Binder replacements against bacterial phasin

Target, phasin: MNARNPMNFFETDFTKVMADFKMPGVDMDNVINSQRRNIDALTQANRLAFEGMQTVMRRQQEVLQTMLAEMQGSMNELMTQSAPEEKVAKQTELLQQNFEKLLENMREMTELMAKSNNECADVLSKRFSESLAELKSQVESLKK

Starting minibinder: MSPKDRRMAKRVRRVIRKLTRKLLRVMKEPAKADGGEKVAKLKEMIDIVAQMKTLVAILKHLQ

The predicted pose of the binder on its target:
């Protein structure tokens, strides 16, 4: 029955109060918007770093697919005896070494991506806890 | 307290109650495994508290 009254309605009510009330000598809109800009800047920087790492990961996956195709070609040359066996074996060994290095790099990048998000979340969790404590103090001073 | 200030205080308290319910709902929602969604959830929670702090300051001014 309340599907037409989502959580965004509460922000609208706040905005209307701020439009109808001006606290003398204080620009409350600038204070709250400054805090939001700082949080937005932190989360945007984290998002751009995460997206950049994802782009590199996709490129590495394309390189991986190319390496697998080259290994299949080397195997086919061996099976049909169209190239010297020793040359094909050497080509395959080099591809395997490069493949293993690529997998290691992908693993390390995945760890960096997770670490970046965790660090951002830790900063925001600390900020939330501090803000909540400040709110509690404000409410308690209101009862006096 | 003027009748205008009394009506504004009543209106502000109503909005604070709505924001409190919204905050509790957001906090109880299960977080997805995606770390970016955890960050977005925390950002929303911080925004709600900032709005509540502003409204409490208004109430204190009206008293």
């Amino acid at each position: 029955m309340n599907a037409r009254n989502p959580m965004n309605f509460f922000e609208t009510d706040f905005t209307k109060v701020m439009a109808d009330f001006k606290m003398p000598g204080v620009d409350m809109d600038n204070v709250i918007n400054s805090q939001r800009r700082n949080i937005d800047a932190l989360t945007q920087a984290n998002r751009l770093a995460f997206e950049g790492m994802q782009t590199v990961m996709r490129r590495q996956q394309e390189v991986l697919q190319t390496m697998l195709a080259e290994m299949q070609g080397s195997m086919n040359e061996l099976m049909t005896q169209s190239a010297p066996e020793e040359k094909v074996a050497k080509q395959t060994e080099l591809l395997q070494q490069n493949f293993e290095k690529l997998l290691e790099n992908m693993r390390e990048m995945t760890e960096l991506m997770a670490k970046s998000n965790n660090e951002c979340a830790d900063v925001l969790s600390k900020r939330f806890s501090e803000s909540l404590a400040e709110l509690k103090s404000q409410v308690e001073s209101l009862k006096k | 307290m003027s009748p205008k200030d009394r009506r504004m205080a009543k209106r502000v308290r109503r909005v604070i109650r709505k924001l409190t319910r919204k905050l509790l709902r957001v906090m109880k929602e299960p977080a997805k495994a995606d770390g970016g969604e955890k960050v977005a959830k925390l950002k929303e929670m911080i925004d709600i508290v900032a709005q509540m702090k502003t409204l409490v300051a208004i109430l204190k001014h009206l008293q």

Every structure here is predicted, and every effect comes from comparing computed interfaces rather than from measurement.

1. Binder lysine 22 to isoleucine, with alanine 57 to serine: good idea or bad idea for binding? Good idea; predicted affinity rises. Position 22 gives up a salt bridge to target Glu11, while Ser57 hydrogen-bonds to target Gln138, which alanine only grazed. The new hydroxyl may help, though either replacement could be responsible. This mutant becomes the template, the best design so far, on which mutants are built until one beats it.

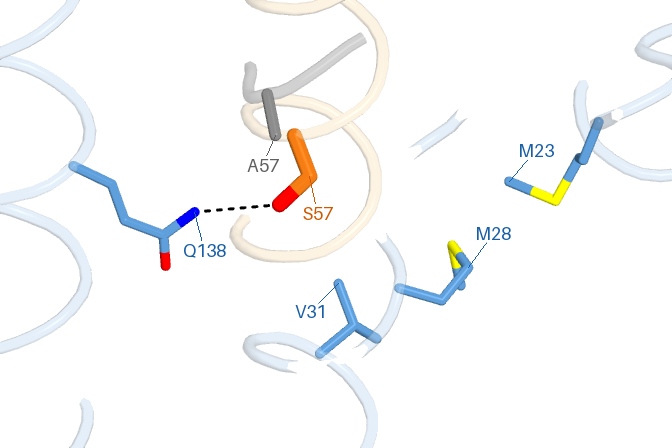
Alanine 57 to serine, with the old side chain gray, the new one orange, and target Met23, Met28, Val31 and Gln138 blue. Throughout, dashed lines are the polar contacts of just the one model drawn; the text counts only contacts that most of the models share.

2. With arginine 11 to lysine and glutamine 51 to alanine, does the binder hold on as well as before? No, it is predicted to hold far less well. Lys11 keeps the salt bridge to target Asp20 but lacks arginine's packing against target Val17 and Asp20. Position 51 trades target Phe14 for Phe10. Preserving the charge apparently cannot make up for the lost packing.

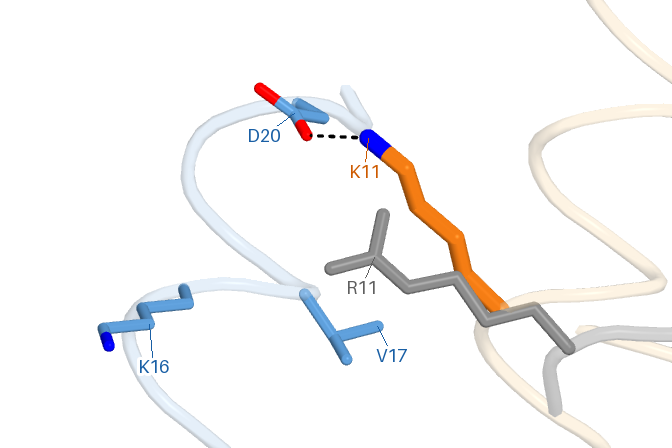
Arginine 11 to lysine, beside target Lys16, Val17 and Asp20.

3. Is methionine 8 to phenylalanine, with isoleucine 58 to glutamate, bad news for binding? Yes, predicted binding suffers badly, and no reliable bound arrangement emerges. In the template, Met8 only brushes target Val17, whereas Ile58 rests against target Met18 and Phe21. A charge on that greasy patch is the likelier problem.

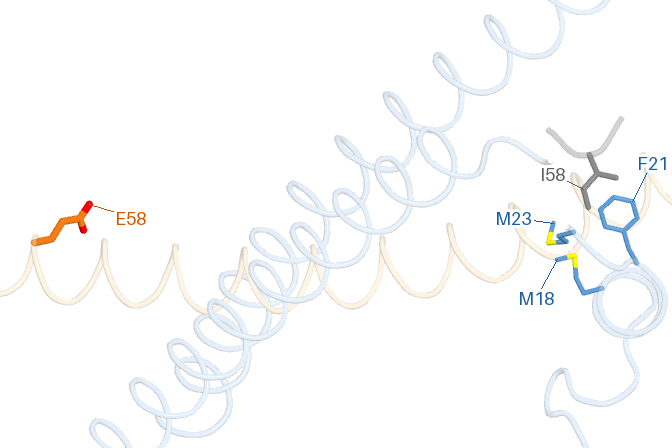
Isoleucine 58 to glutamate, overlaid on the template's pose, with target Met18, Phe21 and Met23.

4. Does isoleucine 46 to phenylalanine, with aspartate 47 to valine, favour binding or disfavour it? The prediction disfavours it. Phe46 meets the same target residues as isoleucine (Asn38, Leu124, Arg127 and Phe128), and position 47 has no stable partner either way. Nearby, binder Lys43 loses target Leu124 and binder Val49 loses target Leu132, so the bulkier ring may unsettle its neighbours.

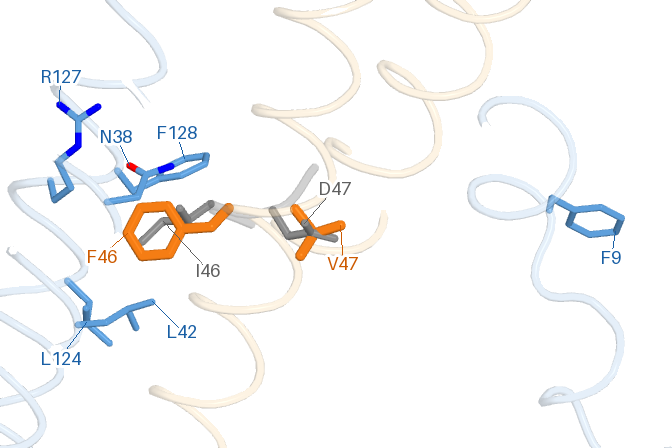
Isoleucine 46 to phenylalanine and aspartate 47 to valine, with target Asn38, Leu124, Arg127 and Phe128.

5. Gain, loss or no change from leucine 55 to asparagine and leucine 59 to valine? A large predicted loss, with the binder's placement left uncertain. The template's Leu55 lies against target Phe14 and Val17, and its Leu59 against target Leu142. A polar amide and a shorter branch probably cover these hydrophobic surfaces poorly.

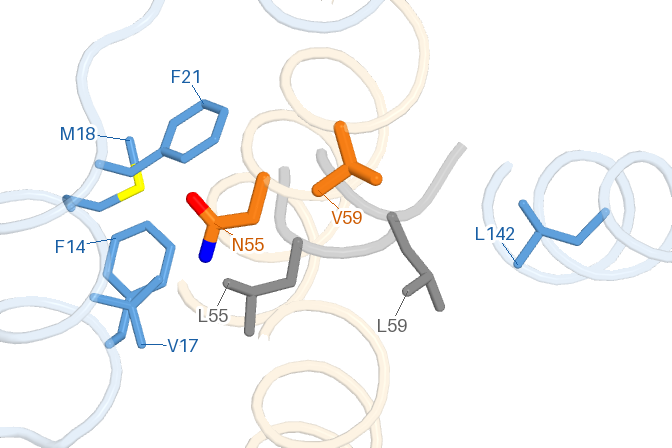
Leucine 55 to asparagine and leucine 59 to valine, overlaid on the template's pose, with target Phe14, Val17 and Leu142.

6. Does arginine 11 to lysine, with leucine 42 to arginine, make the binder bind better? No, modelled binding is far worse. Lys11 again keeps only its salt bridge. Arg42 hydrogen-bonds to target Ser125 but loses leucine's contact with target Ala121, and the binder shifts. Mutant 2 shares Lys11, making it a suspect, although arginine may also fit the leucine's site poorly.

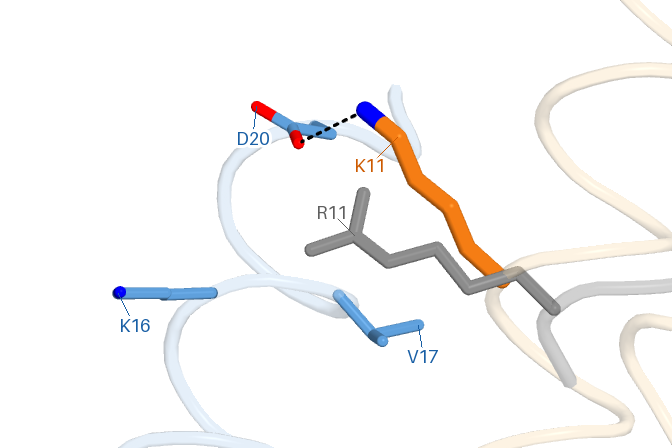
Arginine 11 to lysine, near target Lys16, Val17 and Asp20.

7. Glycine 35 to lysine, with alanine 50 to threonine: good idea or bad? Bad idea; predicted binding drops sharply. Lys35, in the binder's loop, leans on target Asn117, and Thr50 hydrogen-bonds to target Asn38, both formerly faint contacts. Yet the binder moves, and its Thr54 leaves target Met18. The new contacts do not explain the drop, but small residues may allow better seating.

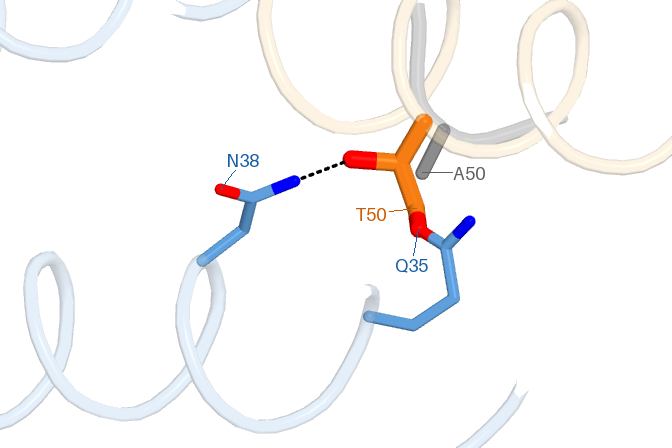
Alanine 50 to threonine, with target Gln35 and Asn38.

8. After isoleucine 46 to threonine and alanine 50 to glycine, is the grip on the target as good as before? No, the computed grip is much weaker. Thr46 only skims target Asn38, Leu124, Arg127 and Phe128, where isoleucine sat snugly, and the binder slips. Gly50, like alanine, makes little contact, but its flexibility may weaken the second helix.

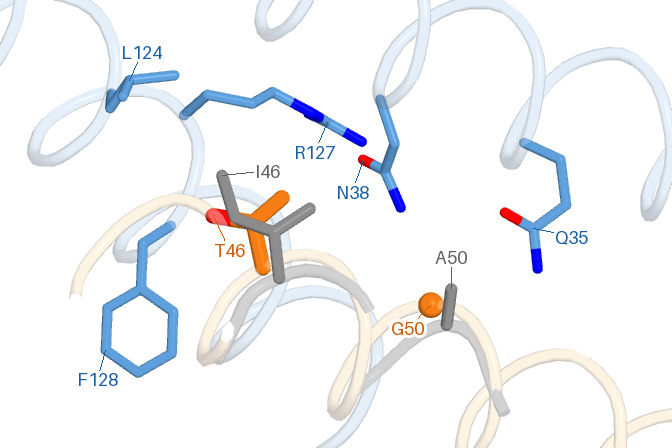
Isoleucine 46 to threonine and alanine 50 to glycine, with target Gln35, Asn38, Leu124, Arg127 and Phe128.

9. Is lysine 18 to leucine, with isoleucine 46 to tyrosine, bad news? Yes, binding is expected to suffer greatly. Leu18 cannot keep lysine's salt bridge to target Asp13. In a shifted complex, Tyr46 touches target Ile39, Arg127 and Ser131, abandoning Asn38, Leu124 and Phe128. Both the missing charge pair and the displaced packing could matter.

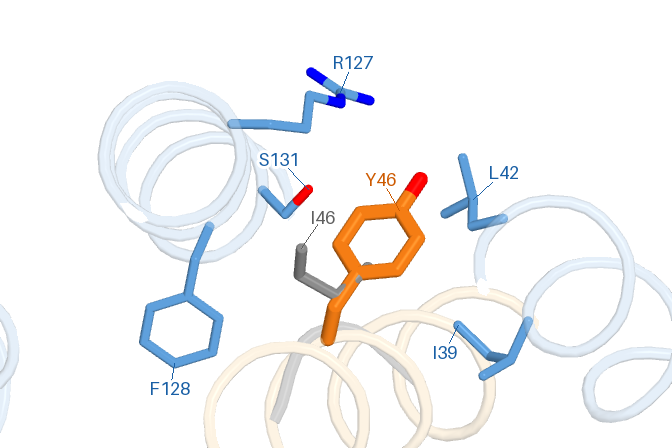
Isoleucine 46 to tyrosine, with the template overlaid on the mutant's pose, near target Ile39, Arg127, Phe128 and Ser131.

10. Does leucine 55 to isoleucine, with histidine 61 to arginine, favour or disfavour binding? It strongly disfavours predicted binding, leaving no trustworthy complex to inspect. In the template, Leu55 contacts target Phe14 and Val17, and His61 lies on the target loop at Gly25 and Val26. Altered branching or a long charged side chain could spoil these fits.

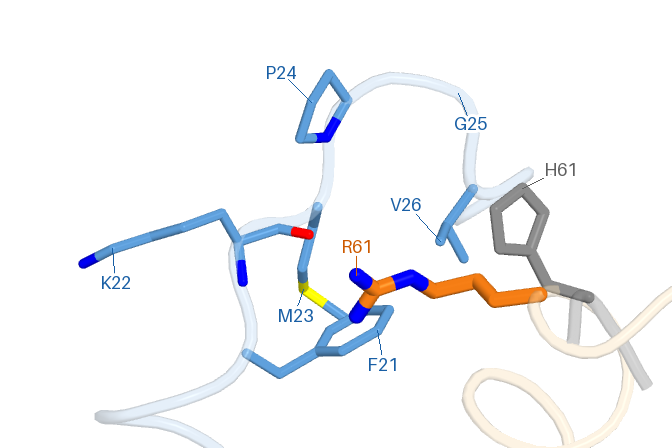
Histidine 61 to arginine, overlaid on the template's pose, with target Phe21 through Val26.

11. Gain, loss or no change from lysine 43 to phenylalanine and leucine 59 to arginine? A large computed loss. Phe43 keeps lysine's partners, target Leu42 and Leu124, but Arg59 lets go of target Leu142. The binder repositions, breaking its salt bridges to target Asp13 and Asp20. A charge in place of hydrophobic Leu59 seems the likelier cause.

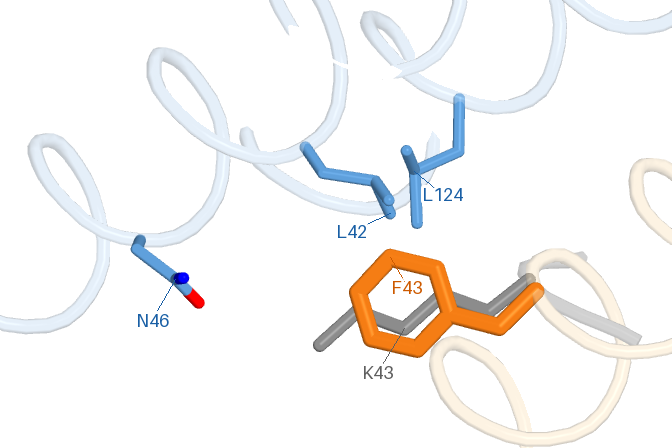
Lysine 43 to phenylalanine, with target Leu42, Asn46 and Leu124.

12. Does binder leucine 42 to tryptophan, with isoleucine 46 to glutamine, improve binding? No, predicted binding is far worse, and the binder cannot be placed reliably. The original side chains together cover target Ala121, Leu124, Ser125 and Phe128. Tryptophan may be too bulky for this helix face, and glutamine too polar.

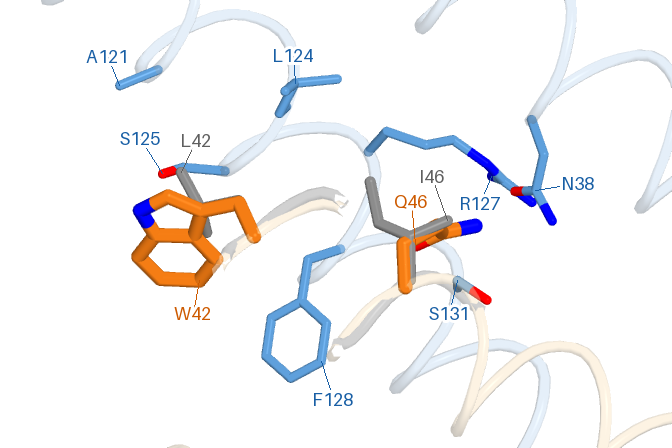
Leucine 42 to tryptophan and isoleucine 46 to glutamine, overlaid on the template's pose, with target Ala121, Leu124, Ser125 and Phe128.

13. Lysine 38 to glutamate, with glutamine 51 to leucine: good idea or bad? Bad idea; modelled binding falls steeply, with no dependable docking. The template's Lys38 touches target Ala121, and its Gln51 touches target Phe14. Those contacts do not explain the result, since Lys38 has no salt bridge to the target and leucine ordinarily suits a phenylalanine.

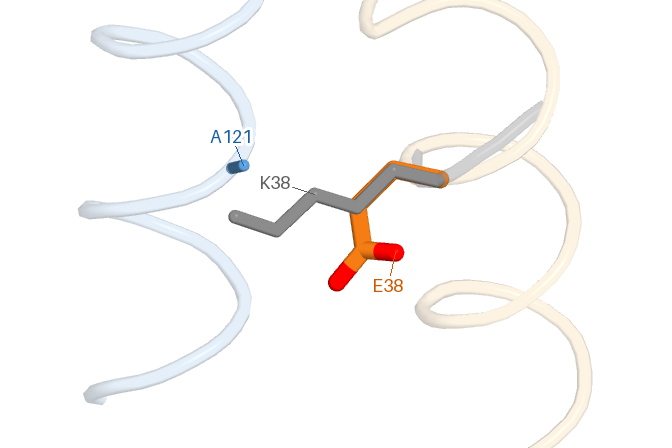
Lysine 38 to glutamate, overlaid on the template's pose, with target Ala121.

14. With valine 15 to leucine and histidine 61 to tyrosine, does the binder hold on as well as before? Yes, about as well in the prediction, so the template stays. Leu15 reaches target Phe10 and Val17 as well as Asp13, and Tyr61 adds target Phe21 to histidine's loop contacts. Binder Leu59 loses target Leu142, however, which may offset the extra packing.

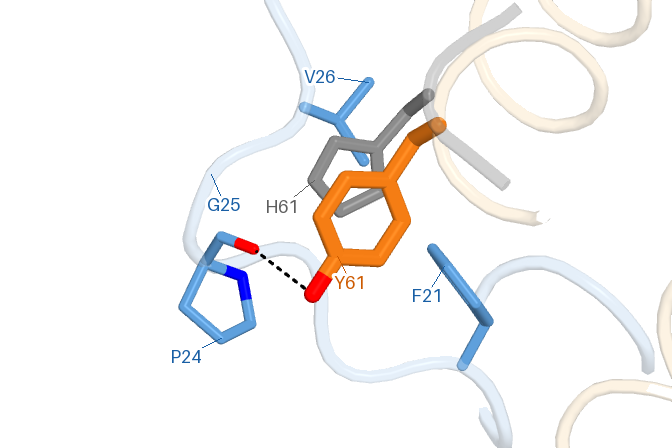
Histidine 61 to tyrosine, with target Phe21, Pro24, Gly25 and Val26.

15. Is proline 30 to serine, with lysine 53 to glutamine, bad news? No, good news: predicted binding rises, and this mutant becomes the template. Lys53 formed a salt bridge with target Glu134 but sat near the target's positive Arg37 and Arg127. Neutral Gln53 hydrogen-bonds to target Ser34, Glu134 and Gln138 and still rests on target Leu135. Relieved repulsion is a plausible explanation, although Ser30, with no lasting target contact, could help through the first helix.

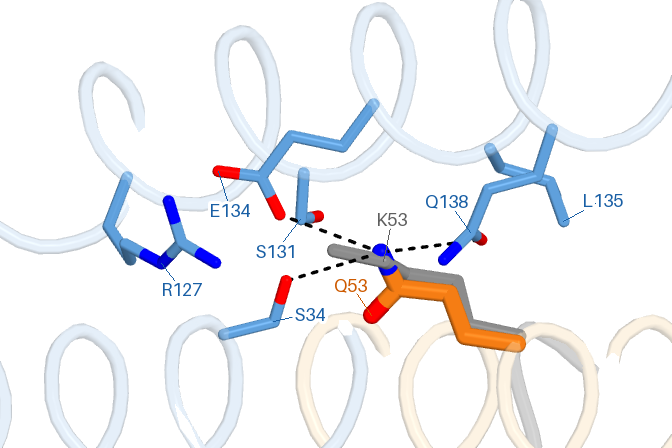
Lysine 53 to glutamine, with target Ser34, Arg127, Glu134, Leu135 and Gln138.

16. Does isoleucine 46 to glutamate, with leucine 55 to glutamine, favour or disfavour binding? The prediction disfavours it heavily. The binder docks differently, with Glu46 leaving the site around target Leu124 and Phe128 for target Met106, Arg107 and Thr110. Gln55 loses target Phe14 and Val17. Making both anchors polar probably removes much of the drive to occupy the original site.

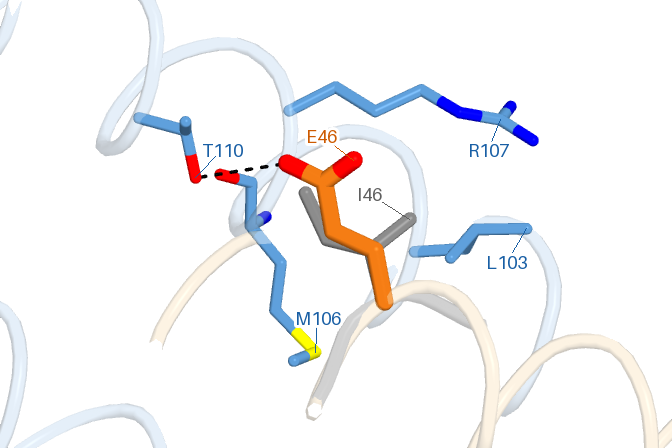
Isoleucine 46 to glutamate, with the template overlaid on the mutant's pose, near target Met106, Arg107 and Thr110.

17. Gain, loss or no change from methionine 8 to phenylalanine and isoleucine 22 to lysine? Essentially no predicted change, and the template stays. Phe8 keeps target Phe21 and trades target Asp20 for Val17. Lys22 gives up isoleucine's contact with target Pro6 and only grazes target Phe9. This tolerance suggests, without proving, that Glu58 drives the loss in mutant 3 and Ser57 the gain in mutant 1.

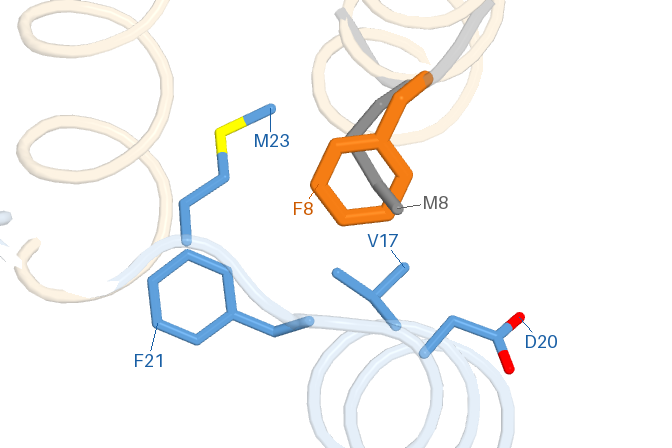
Methionine 8 to phenylalanine, with target Val17, Asp20, Phe21 and Met23.

The best design overall is mutant 15, which carries Ile22, Ser30, Gln53 and Ser57 and has a confidently predicted interface: MSPKDRRMAKRVRRVIRKLTRILLRVMKESAKADGGEKVAKLKEMIDIVAQMQTLVSILKHLQ

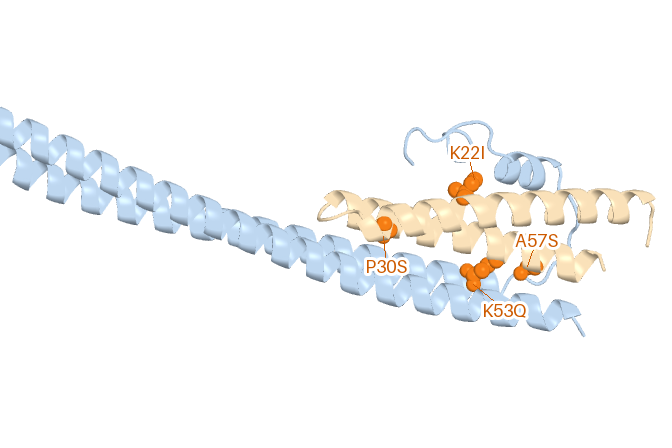
The final complex, with the target pale blue, the binder pale orange, and side chains that differ from the start as orange spheres.

What does this target want from a binder? The predictions favour a second helix with a face of medium-sized hydrophobic side chains. Binder Leu42, Ile46 and Val49 cover target Ala121, Leu124, Phe128 and Leu135, while binder Val56 and Leu59 reach target Leu142. Binder Leu55 and Ile58 cover target Phe14, Val17, Met18 and Phe21.

Around that core, they favour keeping binder Arg11 and Lys18 opposite target Asp20 and Asp13, Gln51 against target Phe14, and alanine at binder position 50. At binder position 53, near the target's arginines, a neutral hydrogen-bonding side chain appears preferable to lysine. Binder Ser57 may help, though its hydrogen bond is not among the final design's steady contacts. Binder positions 8, 15, 22 and 61 accept some variation.

The predictions argue against charged or polar residues at the hydrophobic anchors, and against large rings at binder positions 42 and 46. Every mutant that alters Ile46 or Leu55 fares worse. Because all replacements come in pairs, each preference at a single position remains an inference.